# Side-chain swaps in a minibinder for a GIY-YIG domain protein

The target is a GIY-YIG domain-containing protein from a Gammaproteobacteria bacterium.

Target sequence: MSQQRWFVYIIRAADHSLYTGISTDVDRRFEQHGAGKGAKYLKGRSPIKLVFEQEIGEHGDALRLEHWVKQQPKHIKEEIVSRQVVLAY

Starting binder sequence: MKLLKELKDKDVVAEFYQNDDGSYAIYIKIEGDDVEFVILMPPDKIEIEENDIKKLLKLYLKVVEKEIKFTKNDKKRLKLLKKFKKIAEKEIKQ

Modelled complex:
């Protein structure tokens, strides 16, 4: 049984696009992305910047929230990363 | 997007919305300040009657209290979270 807490995070790529992911260790995952060892989407889009991070808790909640964030129009994603946002789950 | 409720306390305004996809949002502003705070709740988390703001506030208060605990070195965010906490607690107690 997993005891780790899951986070939702958002990365700004060099082309100004936003990448949404989840992880139990966002710093480590971000380093992997920056080293080209992470998501294929982010390869060739360096430099990248972590622009949002929030602890969610259980994996299922983080997955549902990740899915919901990915489906939002760009202007909502831009609000999440530019404002003081808390995602309630 | 439908406005459900507006709460004001001194220089703080909180506006509660239900979005077209059924999600909920609270926009929290301090008048005279360009800082704005938003709380978003995806639609599949809970069903809330249109005017049952106390239930929504209780859920958001739990999330806000956790964020206060984890907020470090961001004075603007911490200030907003604490002000929202006070407004939410007052409204819940009415």

All structures and outcomes here come from a structure prediction model, and none has been tested experimentally.

## Y60R, K66Q and R77Y

The first variant swaps binder Y to R at position 60, K to Q at 66 and R to Y at 77. The calculation disfavors it. These helical residues originally pack on target A88, hydrogen-bond to target Y89, and hydrogen-bond to target Q84 and V85, respectively. The variant has no reliable pose, so its new contacts are unknown.

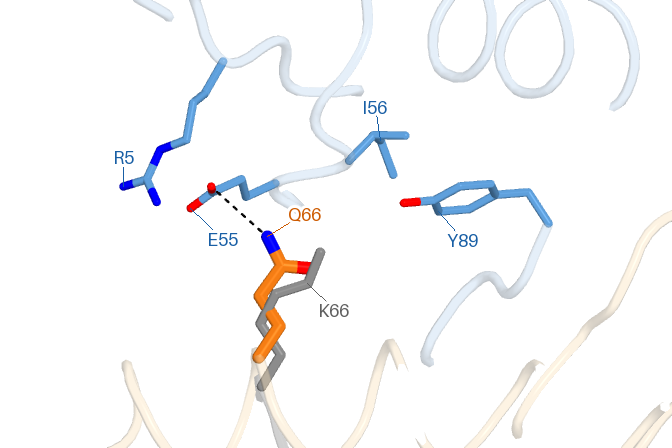
The K66Q swap near target R5, E55, I56 and Y89, with the old side chain gray, the new one orange and target residues blue. Each close-up shows one of several predicted models, with close polar atoms joined by dashes; the text goes by what most predictions agree on, which may be fewer bonds.

## Y27K, F37T and K45W

Swapping Y to K at position 27, F to T at 37 and K to W at 45 is inferior by the score. In the starting binder, Y27 hydrogen-bonds to target E79, F37 lies against target Q84 and V86, and K45 meets target Y89. Lysine could in principle pair with E79, but no dependable complex emerges.

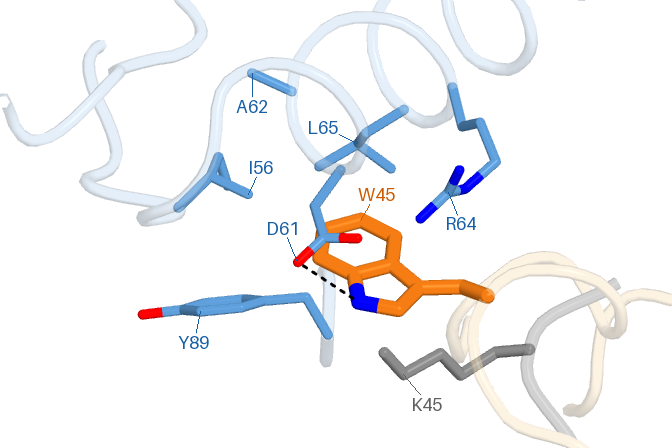
The K45W swap beside target D61, R64, L65 and Y89.

## F37Y, P42E and F70Y

This variant carries F to Y at position 37, P to E at 42 and F to Y at 70. It is strongly disfavored, and its placement is uncertain. The swaps at 37 and 70 add hydroxyls to rings touching the target. Binder loop residue P42 rests on target L65 and W68, a nonpolar patch that probably suits a charged glutamate poorly.

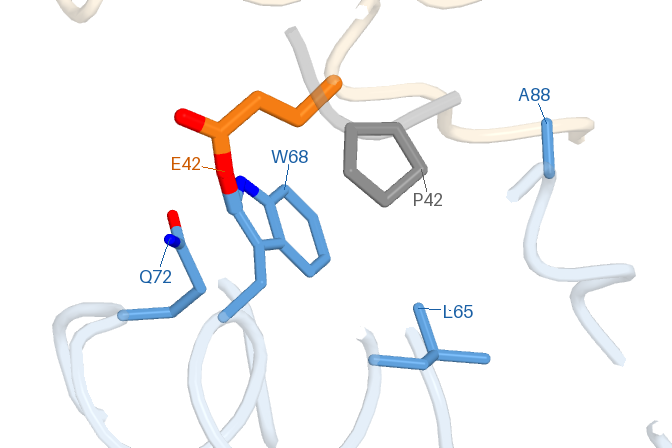
The P42E swap near target L65, W68, Q72 and A88.

## V38P, K45V and R77K

With V to P at position 38, K to V at 45 and R to K at 77, the binder is inferior by the score. Its V38, in the fourth strand, makes backbone hydrogen bonds with target Q84 and V86. Proline lacks a backbone NH and may disturb that pairing, though without a trustworthy pose the cause stays open.

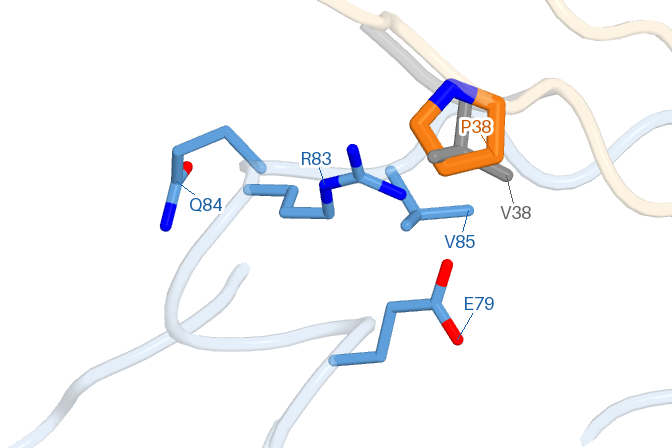
The V38P swap beside target E79, R83, Q84 and V85.

## F37L

Swapping F to L at position 37 is favored by the calculation. The smaller side chain keeps target Q84 but gives up target V86, which binder I39 now touches. Binder E36 loses its salt bridge to target R83, and binder E67 its packing on V86. These contacts do not readily explain the gain. The variant becomes the best design so far.

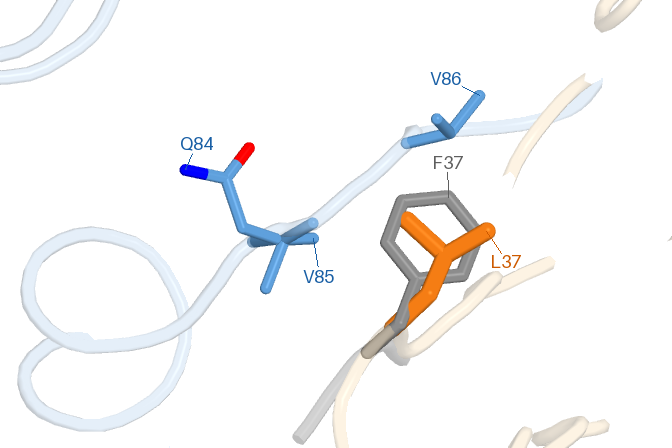
The F37L swap against target Q84, V85 and V86.

## D21W, V35E and M41F

Next come D to W at position 21, V to E at 35 and M to F at 41, which together are disfavored. Binder D21 hydrogen-bonds to target W68, whereas tryptophan packs on W68, Q72 and I76. Position 35 remains marginal, and F41 still meets target A88. Binder E36 regains its salt bridge, but S23 and I39 lose their packing. The larger ring may not repay the lost hydrogen bond.

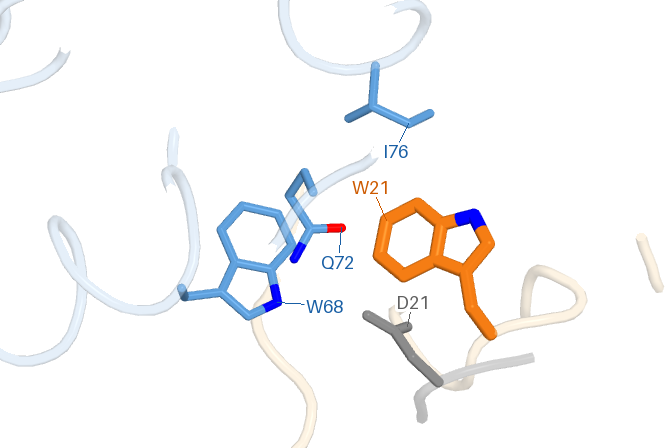
The D21W swap near target W68, Q72 and I76.

## P43I

A lone swap, P to I at position 43, proves inferior by the score. The binder's proline packs on target W68, while isoleucine only grazes it. Binder I39 also leaves target V86, although the E36 salt bridge returns. Proline probably holds this loop in a shape that fits the indole ring.

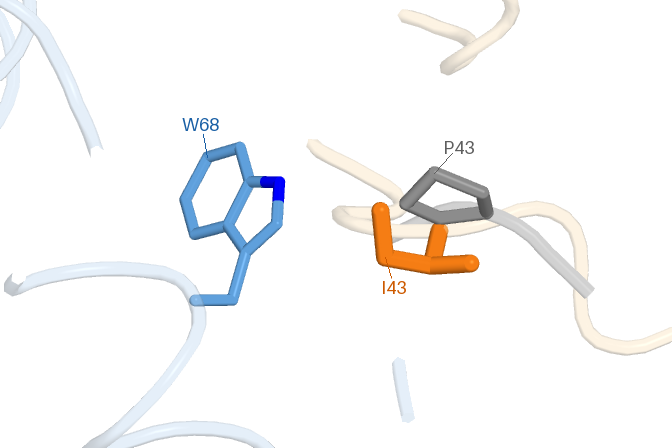
The P43I swap next to target W68.

## L40T, E67K and R77D

The calculation strongly disfavors L to T at position 40, combined with E to K at 67 and R to D at 77. No reliable pose remains. Binder L40 sits among target W68, I80, V85 and L87, where the shorter, more polar threonine would probably leave a gap. The other swaps reverse charges near target Q84 and V86 and may also contribute.

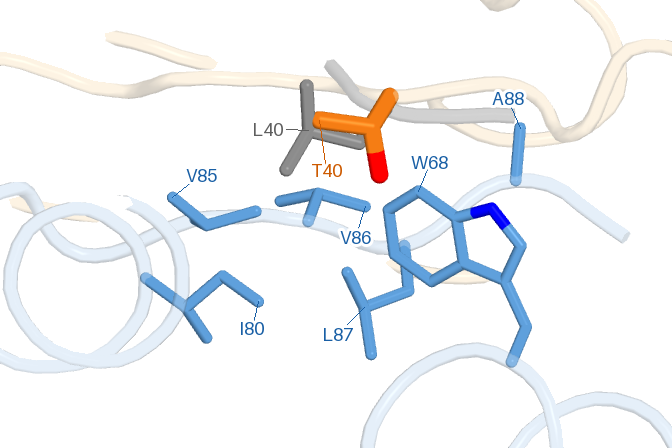
The L40T swap among target W68, I80, V85, V86, L87 and A88.

## K5H, V12L and F70K

This variant has K to H at position 5, V to L at 12 and F to K at 70. It is superior by the score and becomes the best design so far. Binder positions 5 and 12 make no lasting target contact, and position 70 only brushes target E55, before and after.

The effect may be indirect. Binder E36 recovers its salt bridge to target R83, V38 packs on target V85, and E67 on target V86. Meanwhile, binder L37 and V38 lose their contacts with target Q84, and L40 leaves target L87.

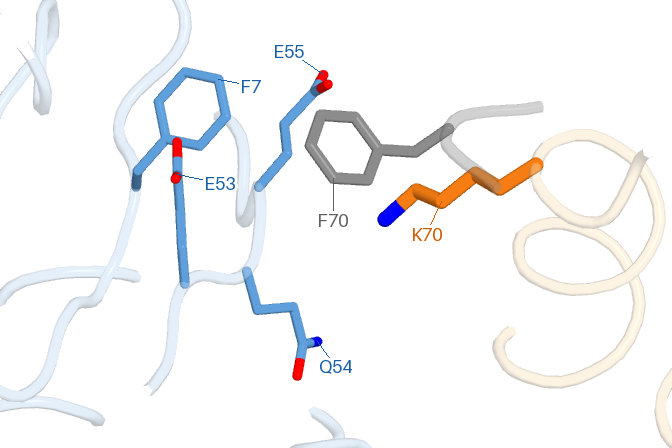
The F70K swap near target F7, E53, Q54 and E55.

## L40N, E67M and R77N

Swapping L to N at position 40, E to M at 67 and R to N at 77 is far inferior, with no dependable placement. Binder R77 is by now peripheral, while E67 packs on target V86. As with threonine, a polar residue at 40 plausibly suits target W68, I80 and V85 poorly, though neither swap is tested alone.

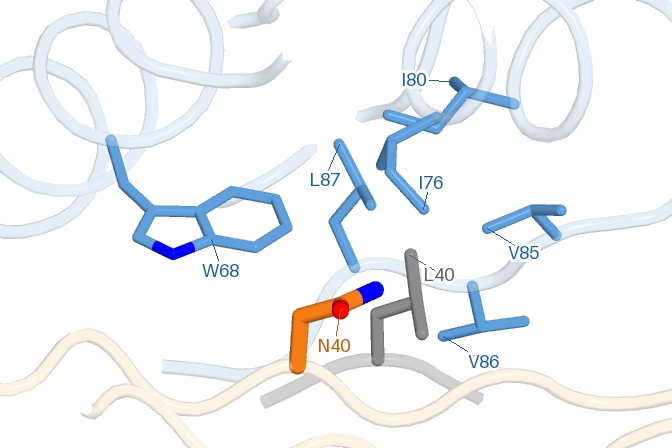
The L40N swap among target W68, I76, I80, V85, V86 and L87.

## V38P

On its own, V to P at position 38 is disfavored by the calculation. Proline keeps the packing on target V85 and the backbone bond to V86, and adds contact with R83. Binder Y60 and R77 gain contacts too, but Y27 loses its hydrogen bond to target E79. Proline may fit the strand less well despite touching more of the target.

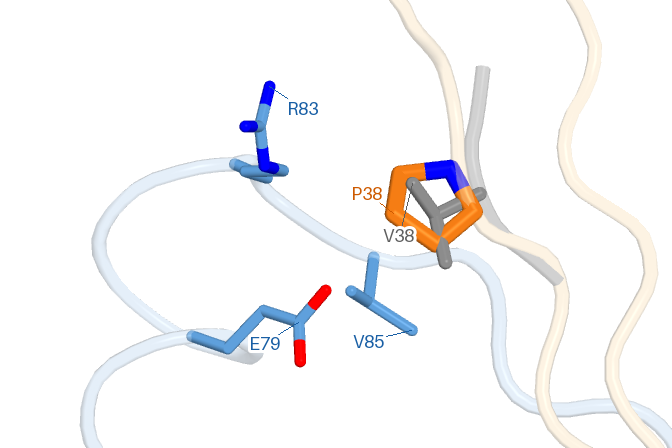
The V38P swap near target E79, R83 and V85.

## Y27K, E36Q and K45F

Together, Y to K at position 27, E to Q at 36 and K to F at 45 are inferior by the score. The hydrogen bond to target E79 and the salt bridge to target R83 both vanish, and binder I39 and L40 lose some packing. Unlike the lysine it replaces, F45 packs on target D61, R64 and Y89. This and smaller gains elsewhere apparently fail to compensate.

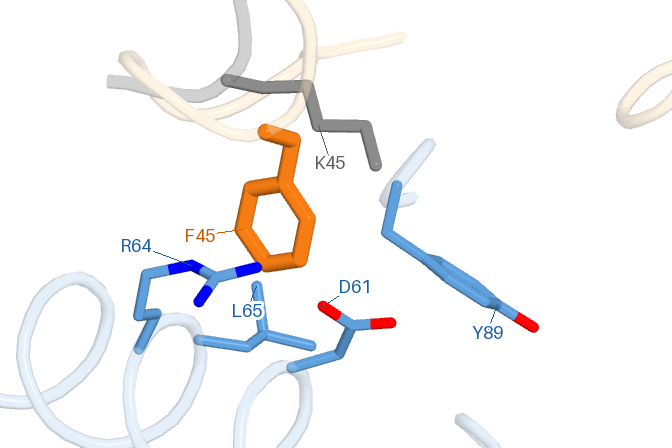
The K45F swap against target D61, R64, L65 and Y89.

## M41Y, P42E and K66Y

Here the swaps are M to Y at position 41, P to E at 42 and K to Y at 66. The calculation strongly disfavors them and cannot place the binder confidently. Binder M41 had packed on target A88, and K66 had hydrogen-bonded to target Y89. Glutamate at 42 is again suspect beside target L65 and W68, but the added rings could also interfere.

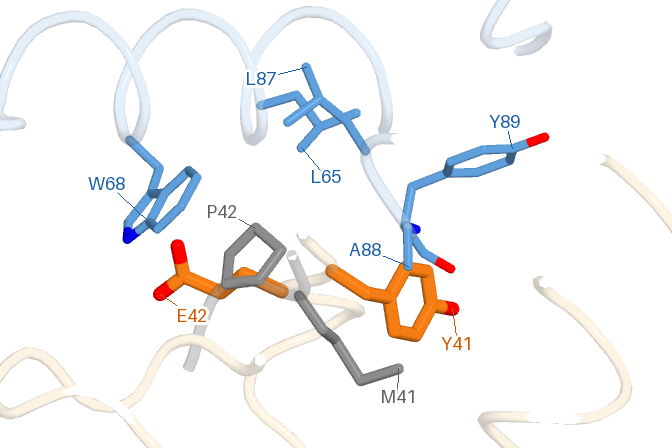
The P42E and M41Y swaps, laid onto the earlier design's pose, near target L65, W68, L87, A88 and Y89.

## V38P, I39V and E91I

Combining V to P at position 38, I to V at 39 and E to I at 91 gives a far inferior score. Binder P38 again touches target R83 and V85. The shortened side chain at 39 only skims target V86, and position 91 stays off the interface. These modest contact changes do not account for so large a drop.

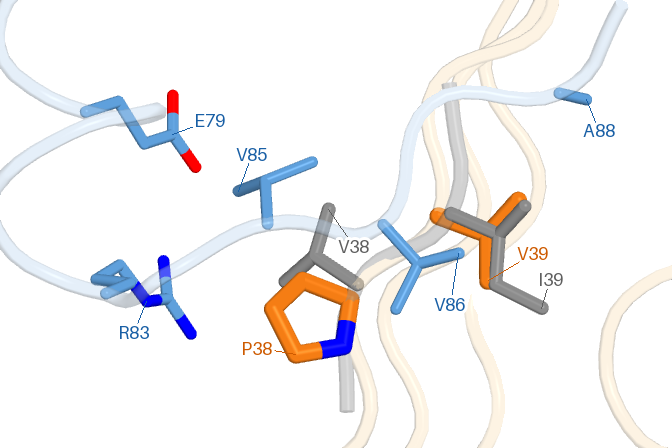
The V38P and I39V swaps near target E79, R83, V85, V86 and A88.

## Y27F, L37A and E67N

The variant with Y to F at position 27, L to A at 37 and E to N at 67 is heavily disfavored. Phenylalanine lacks the hydroxyl that bonds to target E79. Alanine loses leucine's faint contact with target V86, though N67 still packs there. Binder D21 also loses its bond to target W68, and L40 leaves target I80, suggesting a broadly loosened interface.

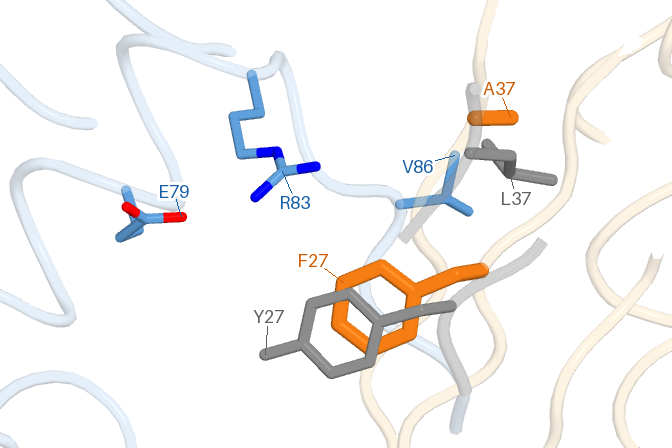
The Y27F and L37A swaps near target E79, R83 and V86.

## L37F, K45V and E47K

Swapping L to F at position 37, K to V at 45 and E to K at 47 is favored by the calculation. The restored phenylalanine packs on target V86, which leucine was only brushing. Valine packs on target Y89, where lysine had no stable contact, and position 47 remains out of contact. Binder E36 adds packing on target R83, while I39 and V63 lose theirs on V86 and A88.

The new nonpolar contacts may explain the gain, and this becomes the best design so far. Both F37 and V45 appear in earlier, lower-ranked designs, so their value probably depends on context.

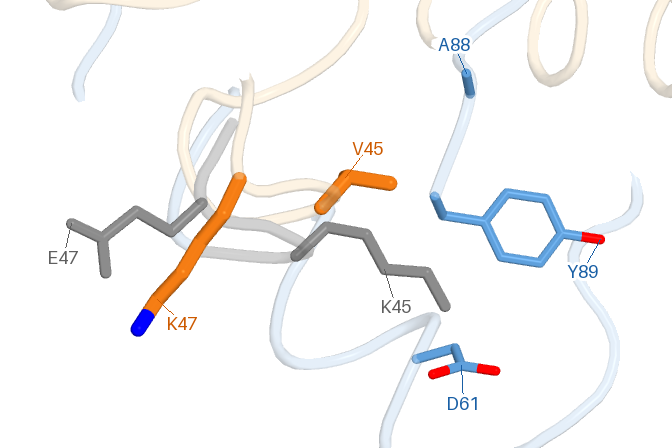
The K45V and E47K swaps with target D61, A88 and Y89.

## L7I, A14I and V38P

With L to I at position 7, A to I at 14 and V to P at 38, the score is far inferior and the pose unreliable. Binder strand positions 7 and 14 had no lasting target contact, so their swaps might disturb the fold. Proline replaces a valine that packs on target R83 and V85.

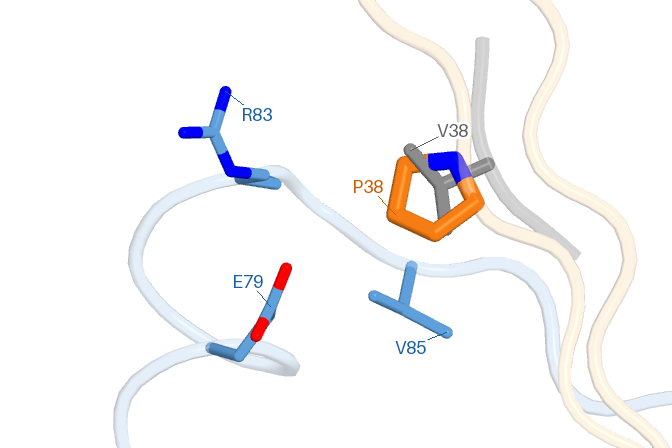
The V38P swap beside target E79, R83 and V85.

## V38P, V63T and I87L

The calculation strongly disfavors V to P at position 38 together with V to T at 63 and I to L at 87. Binder P38 keeps valine's contacts, T63 packs more closely on target V86 and A88, and I39 regains V86. Binder position 87 stays off the interface. The contacts leave this result unexplained.

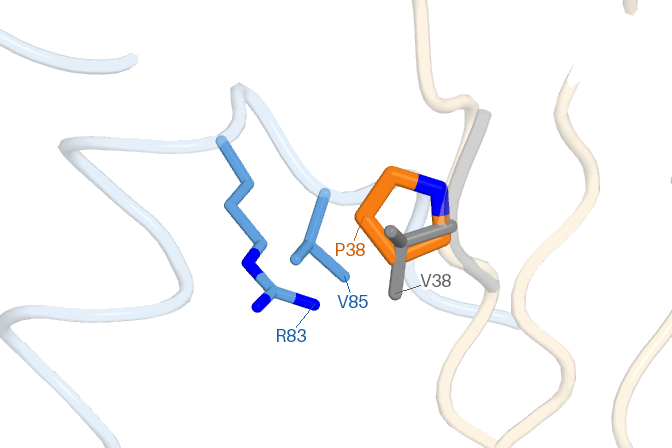
The V38P swap against target R83 and V85.

## The best design and what the target wants

The best design overall comes from the swaps at 37, 45 and 47. It is far superior to the start by the score, with a confidently predicted interface. It carries H5, L12, V45, K47 and K70, with position 37 back to its original phenylalanine.

Final binder sequence: MKLLHELKDKDLVAEFYQNDDGSYAIYIKIEGDDVEFVILMPPDVIKIEENDIKKLLKLYLKVVEKEIKKTKNDKKRLKLLKKFKKIAEKEIKQ

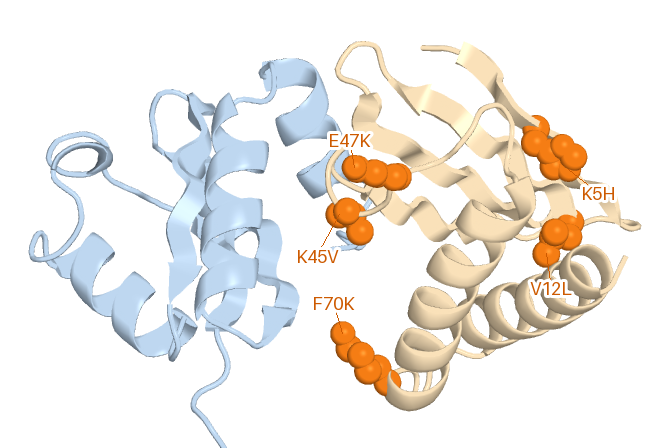
The final complex, with the target pale blue, the binder pale orange and side chains that differ from the start as orange spheres.

The predictions favor a binder strand whose backbone, at V38 and L40, pairs with target V86 and A88. Position 40 appears to need a sizeable nonpolar side chain against target W68, I80 and V85. Binder P42 and P43 cover target W68, with P42 also reaching L65. In the final setting, phenylalanine at 37 and valine at 45 suit target V86 and Y89.

Around this core, the favored design keeps binder D21 bonded to target W68, the Y27 hydroxyl to target E79, E36 to target R83 and K66 to target Y89.

The calculation argues most directly against proline at 38 and isoleucine at 43, each disfavored alone. Polar residues at 40, glutamate at 42 and loss of the tyrosine at 27 also look best avoided, although that evidence comes only from combined swaps.